# Shaping an antibody against a head decoration protein

A tryptophan, flanked by asparagine and proline, stands out in one loop of this site on the head decoration protein from Pseudoalteromonas. The binder is an antibody Fv whose VH and VL chains are each numbered sequentially. All structures and binding effects here are computed, and none has been tested by experiment.

Target sequence: MEQLIHEQLTAGDRPLTQNTGTFETSQTLPKLTPLGRVTATGNLKKWEPAANDGTQFAKFLTVGTVDTATGAKAAPYYDGGHFNTDLINWPAGATDAQKLGAFDGTPIAIGKVLE

Starting antibody: VH: QVQLVQSGAEVKKPGSSVKVSCKASGYSVSSFETHWVRQAPGQGLEWIGYILLPIGFTEYNQNFKDKATITADESTNTAYMELSSLRSEDTAFYFCARENYRLDYWGQGTTVTVSS VL: DIQLTQSPSSLSASVGDRVTMSCKSSQSLLLPDNDKNLLAWYQQKPGKAPKLLIYWGDKLESGVPSRFSGSGSGTDFTLTISSLQPEDIATYYCHQSIFRDTFGGGTKLEIK

Each step alters the parent sequence, meaning the best design so far, and is compared with it.

## The second VH loop

What happens with isoleucine in place of VH Leu52, which rests against target Leu9? The variant scores level with the parent sequence and is not kept. Isoleucine only grazes target Leu9, Val63 and Tyr78, suggesting that a snug fit here is not essential.

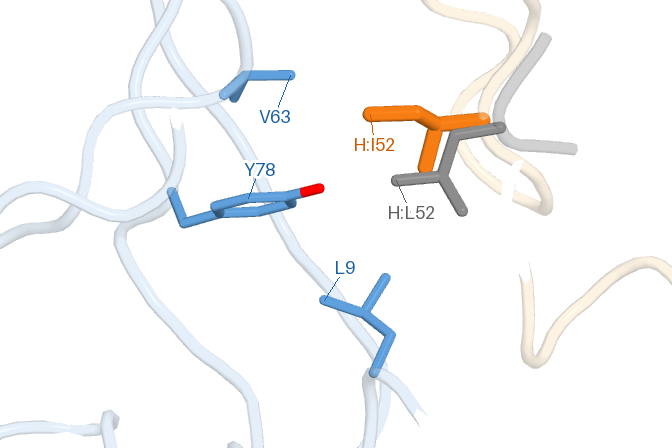
Isoleucine (orange) in place of VH Leu52 (gray), with target Leu9, Val63 and Tyr78 in blue. These views use one predicted model apiece and draw its polar contacts as dashes; the text goes by what most predictions agree on, which may be fewer bonds.

VH Glu59 hydrogen-bonds to target Thr65, so what does isoleucine in its place do? It is predicted to weaken binding greatly and is dropped. No reliable bound arrangement emerges, so blaming the loss of a polar partner for Thr65 is only an inference.

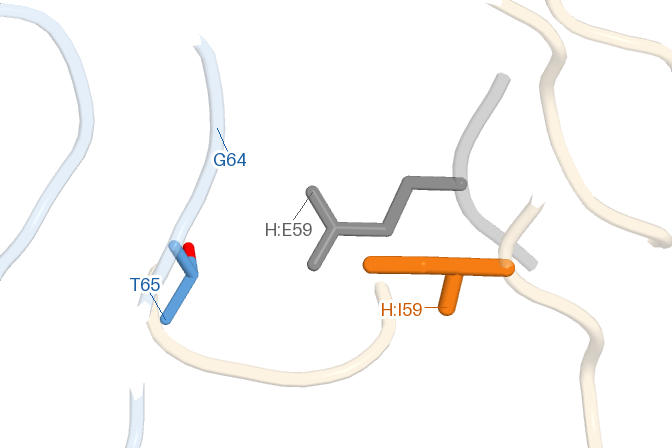
Isoleucine in place of VH Glu59, with target Gly64 and Thr65.

## The first VL loop and accompanying VH contacts

VL Asp33 lies against target Pro91, Ala92 and Gly93 and hydrogen-bonds to the backbone of Gly93 and Ala94. How does serine fare in its place? It is predicted to be tolerated, without benefit, and the parent sequence stands. Serine touches target Trp90, and VL Asn34 gains a bond to the backbone of target Asp86, while VH Glu33 stops packing against target Lys31.

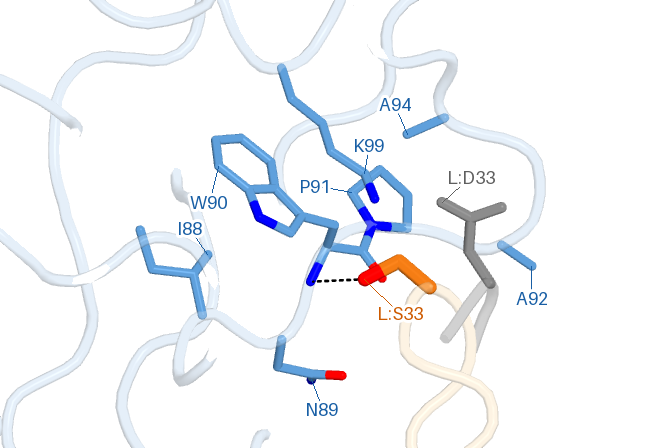
Serine in place of VL Asp33, with target Trp90, Pro91 and Ala92.

What about glycine in place of the same VL Asp33? The predicted effect is positive, and glycine is carried forward. Its backbone hydrogen-bonds to the backbone of target Trp90 and to target Lys99. The changes elsewhere match those seen with serine, so the gain probably comes from glycine's small size and flexibility, which let the main chain reach these partners.

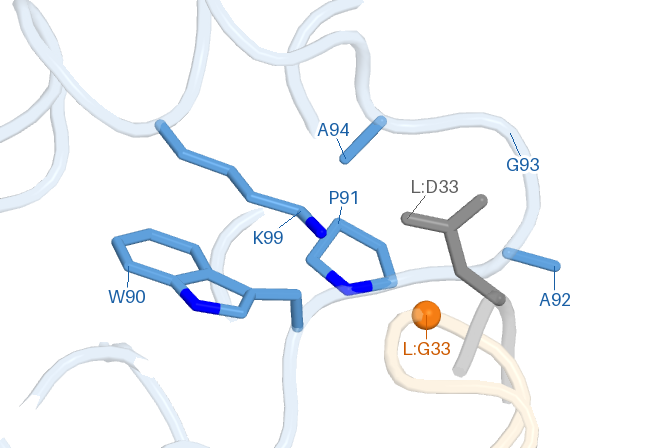
Glycine in place of VL Asp33, with target Trp90 through Ala94 and Lys99.

VH Ile55 touches target Leu16, Gln18, Val63 and Tyr78, and its backbone bonds to Gln18. VL Pro32 meets target Ala92, beside VL Gly33 and its backbone bonds. What follows from valine in place of Ile55, with aspartate in place of both Pro32 and Gly33? The combination scores far below the parent sequence and is discarded.

The antibody shifts, and valine retains only packing against Gln18. VL Asp32 forms a salt bridge with target Lys46, while VL Asp33 merely brushes target Trp90 and Ala92. Lost hydrophobic contact and lost backbone bonds may both contribute.

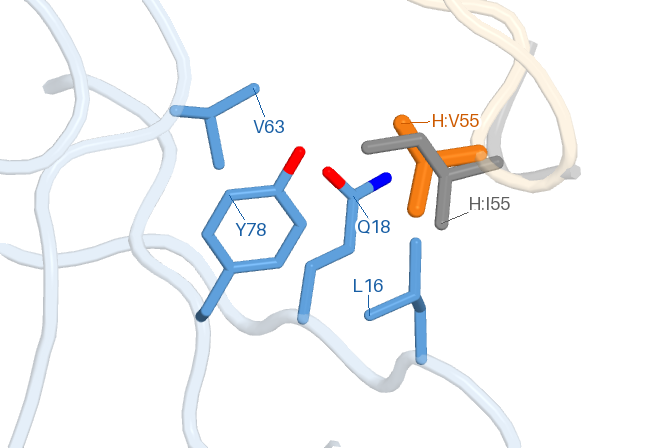
Valine in place of VH Ile55, with target Leu16, Gln18, Val63 and Tyr78.

## Packing contacts in VH and VL

VH Tyr101 leans on target Leu87 and hydrogen-bonds to its backbone. Does isoleucine in its place matter? Predicted binding is essentially unchanged, so tyrosine stays. Isoleucine keeps the packing without the bond, which suggests that the bond is dispensable. Elsewhere, VH Asn100 gains contact with target Gln8, and VH Glu59 loses its bond to the backbone of target Thr65.

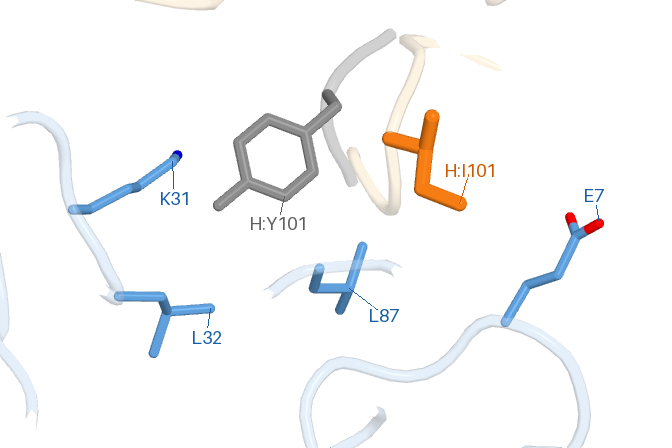
Isoleucine in place of VH Tyr101, with target Glu7, Lys31, Leu32 and Leu87.

What is the effect of methionine in place of VH Phe57, which covers target Val63, Gly64 and Pro76? This variant is expected to be a weaker binder and is set aside. Methionine reaches only Val63, probably because a slender chain cannot span the patch as a flat ring does.

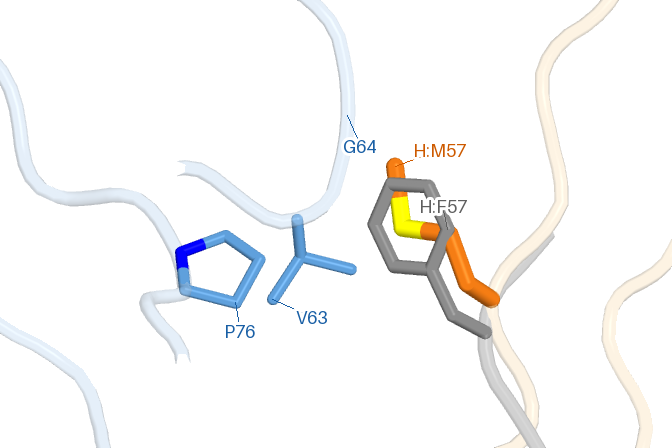
Methionine in place of VH Phe57, with target Val63, Gly64 and Pro76.

VL Ile98 sits against target Pro30. How does tyrosine in its place compare? The substitution is predicted to strengthen binding and joins the parent sequence. Tyrosine meets the same proline, and the antibody shifts on the target. Aromatic rings often pack well against proline, though the repositioning could also explain the gain.

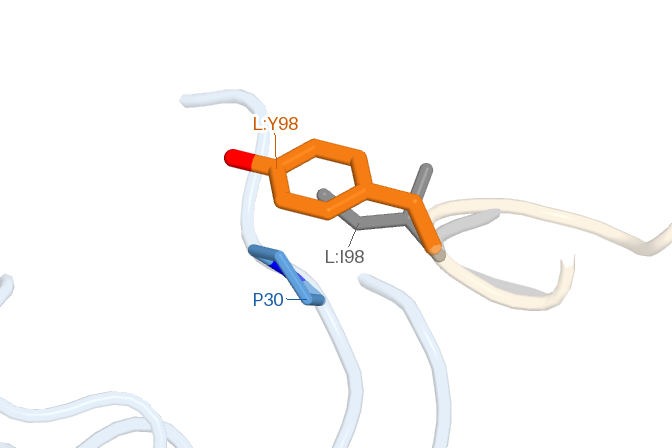
Tyrosine in place of VL Ile98, with target Pro30.

## The target's N-terminal stretch and tryptophan region

VH Ser31 now has no stable contact, VL Leu31 touches target Asn89, and VL Asn34 bonds to the backbone of target Thr85, Asp86 and Ile88. What comes of lysine in place of Ser31, methionine in place of Leu31 and leucine in place of Asn34? The predicted effect is neutral, and the set is not adopted.

VH Lys31 touches target Gln8, makes a backbone bond with Leu9 and hydrogen-bonds to Thr10. VL Met31 stays on Asn89, while VL Leu34 trades the backbone bonds for packing against Asp86. Among other changes, VH Arg102 gains a salt bridge to target Glu7. Gains and losses may cancel.

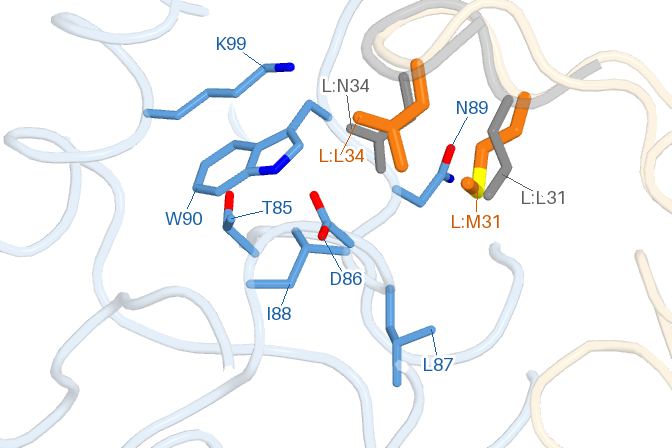
Leucine in place of VL Asn34 and methionine in place of VL Leu31, with target Thr85 through Trp90.

Suppose lysine in place of VH Ser31 and methionine in place of VL Leu31 come instead with histidine in place of VH Arg102, which lacks a consistent partner in the parent sequence. What then? This set is predicted to be advantageous, and all three substitutions are kept.

VH His102 hydrogen-bonds to target Glu7, VH Lys31 again bonds to target Leu9 and Thr10, and VL Met31 touches target Asn89. Glu7 also gains packing from VL Trp56, although the similarly charged VH Asp104 comes close. A better fit around Glu7 is a plausible cause, but no substitution is isolated.

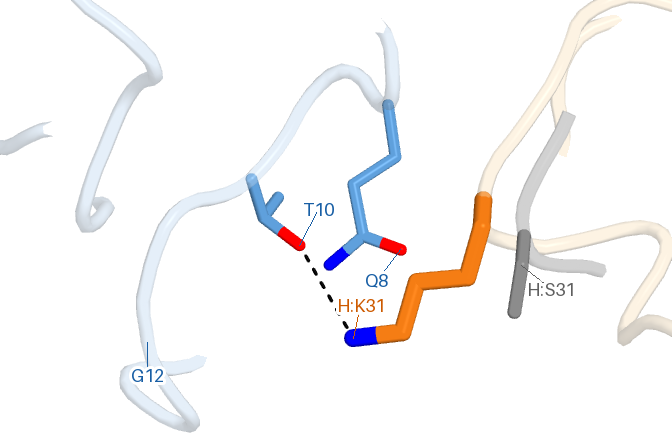
Lysine in place of VH Ser31, with target Gln8, Thr10 and Gly12.

VH Tyr101 touches target Lys31 and Leu87, bonding to the latter's backbone. VL Asn34 bonds to the backbone of target Asp86 and Ile88, and VL Phe99 covers target Thr28, Leu29, Pro30 and Thr65. How does the design respond to aspartate in place of Tyr101, with tyrosine in place of both Asn34 and Phe99? The predicted effect is strongly negative, and the parent sequence stands.

VL Tyr34 packs and bonds with target Thr85, Asp86 and Trp90, and VL Tyr99 keeps the old contacts. VH Asp101 retains only packing against Leu87, while VH His102 loses its bond to target Glu7. A negative charge beside a hydrophobic residue may be costly, but either new tyrosine could share the blame.

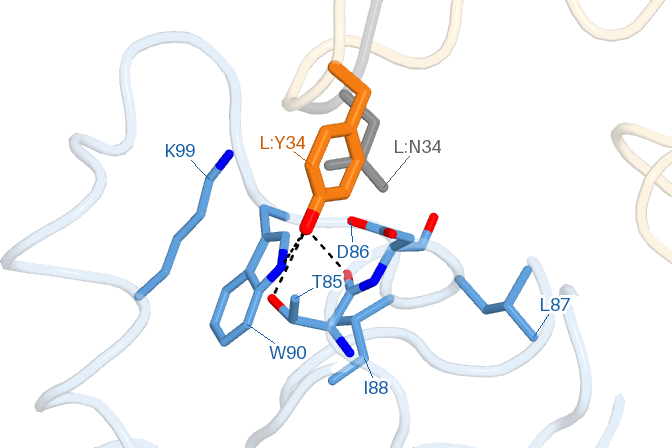
Tyrosine in place of VL Asn34, with target Thr85, Asp86 and Trp90.

Taken alone, what does leucine do in place of VL Asn34, the backbone partner of target Asp86 and Ile88? It scores about even with the parent sequence, so asparagine remains. Leucine lies against target Asp86, Leu87 and Trp90, and this packing apparently offsets the missing hydrogen bonds.

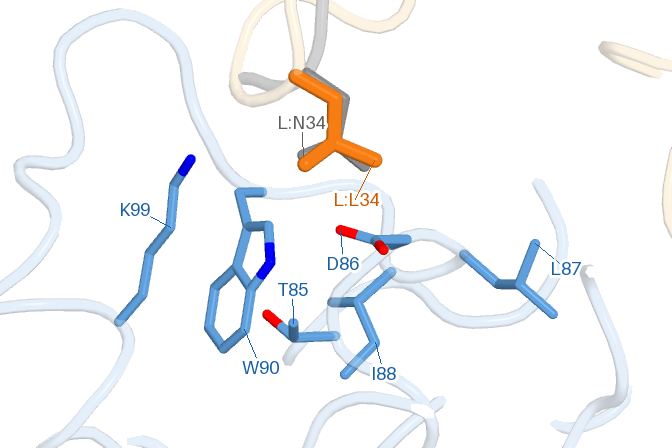
Leucine in place of VL Asn34, with target Asp86, Leu87, Ile88 and Trp90.

VL Pro32 contacts target Ala92. What changes with glutamate in its place? The substitution is predicted to be tolerated but brings no gain and is not retained. Glutamate touches the same alanine, so this contact seems not to require proline's ring.

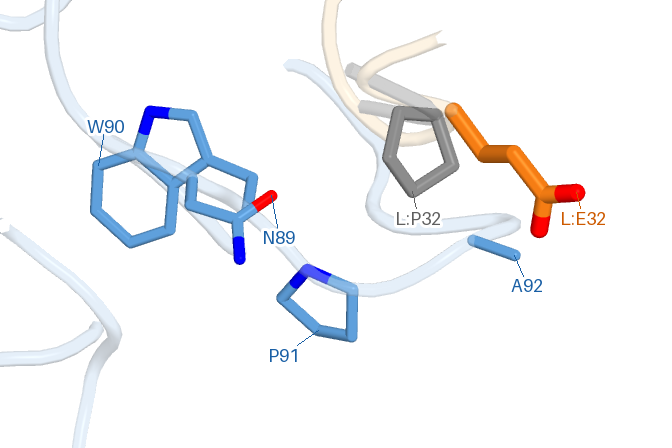
Glutamate in place of VL Pro32, with target Asn89 through Ala92.

VH Leu52 touches target Leu9, while VH Ile55 meets target Leu16, Gln18 and Tyr78 and bonds to Gln18 through its backbone. VL Asn34 still bonds to target Asp86 and Ile88. What results from isoleucine in place of Leu52, valine in place of Ile55 and leucine in place of Asn34? Together they are predicted to be severely damaging, and none is kept.

VH Ile52 moves to target Val63, VL Leu34 touches target Asp86 and Trp90, and VH Val55 again keeps only packing against Gln18. Valine is the likeliest cause, since each other substitution is neutral in its own step, but it is never tried alone.

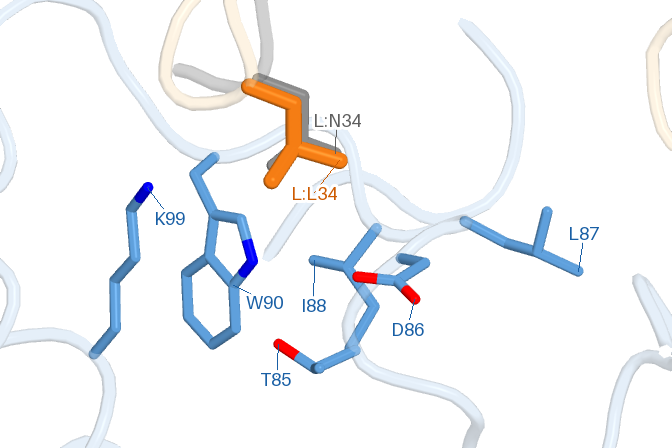
Leucine in place of VL Asn34 within the combined variant, with target Asp86, Ile88 and Trp90.

## The whole interface

The best design carries VH Lys31 and His102 with VL Met31, Gly33 and Tyr98. It is expected to be a much stronger binder than the starting antibody, and its interface is modeled with confidence.

Its sequence: VH: QVQLVQSGAEVKKPGSSVKVSCKASGYSVSKFETHWVRQAPGQGLEWIGYILLPIGFTEYNQNFKDKATITADESTNTAYMELSSLRSEDTAFYFCARENYHLDYWGQGTTVTVSS VL: DIQLTQSPSSLSASVGDRVTMSCKSSQSLLMPGNDKNLLAWYQQKPGKAPKLLIYWGDKLESGVPSRFSGSGSGTDFTLTISSLQPEDIATYYCHQSYFRDTFGGGTKLEIK

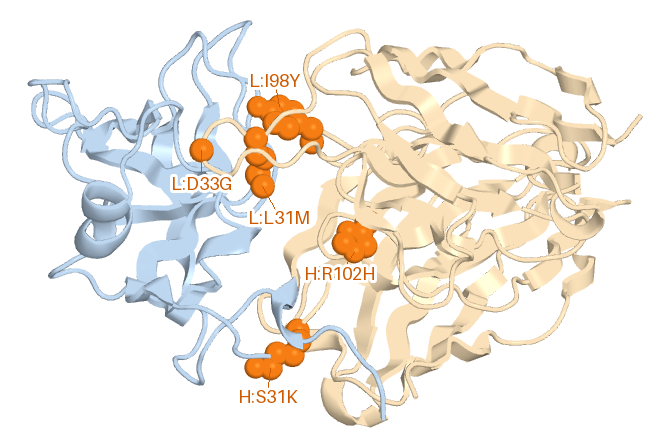
The final complex, with the target pale blue, the antibody pale orange and side chains that differ from the start as orange spheres.

The predictions favor broad hydrophobic coverage, with isoleucine at VH 55 against target Leu16, Gln18 and Tyr78, and phenylalanine at VH 57 over target Val63, Gly64 and Pro76. They also favor tyrosine at VL 98 on target Pro30, glutamate at VH 59 as a polar partner for target Thr65, and glycine at VL 33 for backbone bonds to target Trp90 and Lys99. VH Lys31 and His102, which bond to the target's N-terminal stretch, are supported only as a set with VL Met31.

VH 52 and 101 each accept isoleucine, VL 32 accepts glutamate, and VL 34 accepts leucine. The predictions argue against isoleucine at VH 59 and methionine at VH 57. Less certainly, because the evidence comes from combinations, they also disfavor shortening VH 55 or placing a negative charge at VH 101.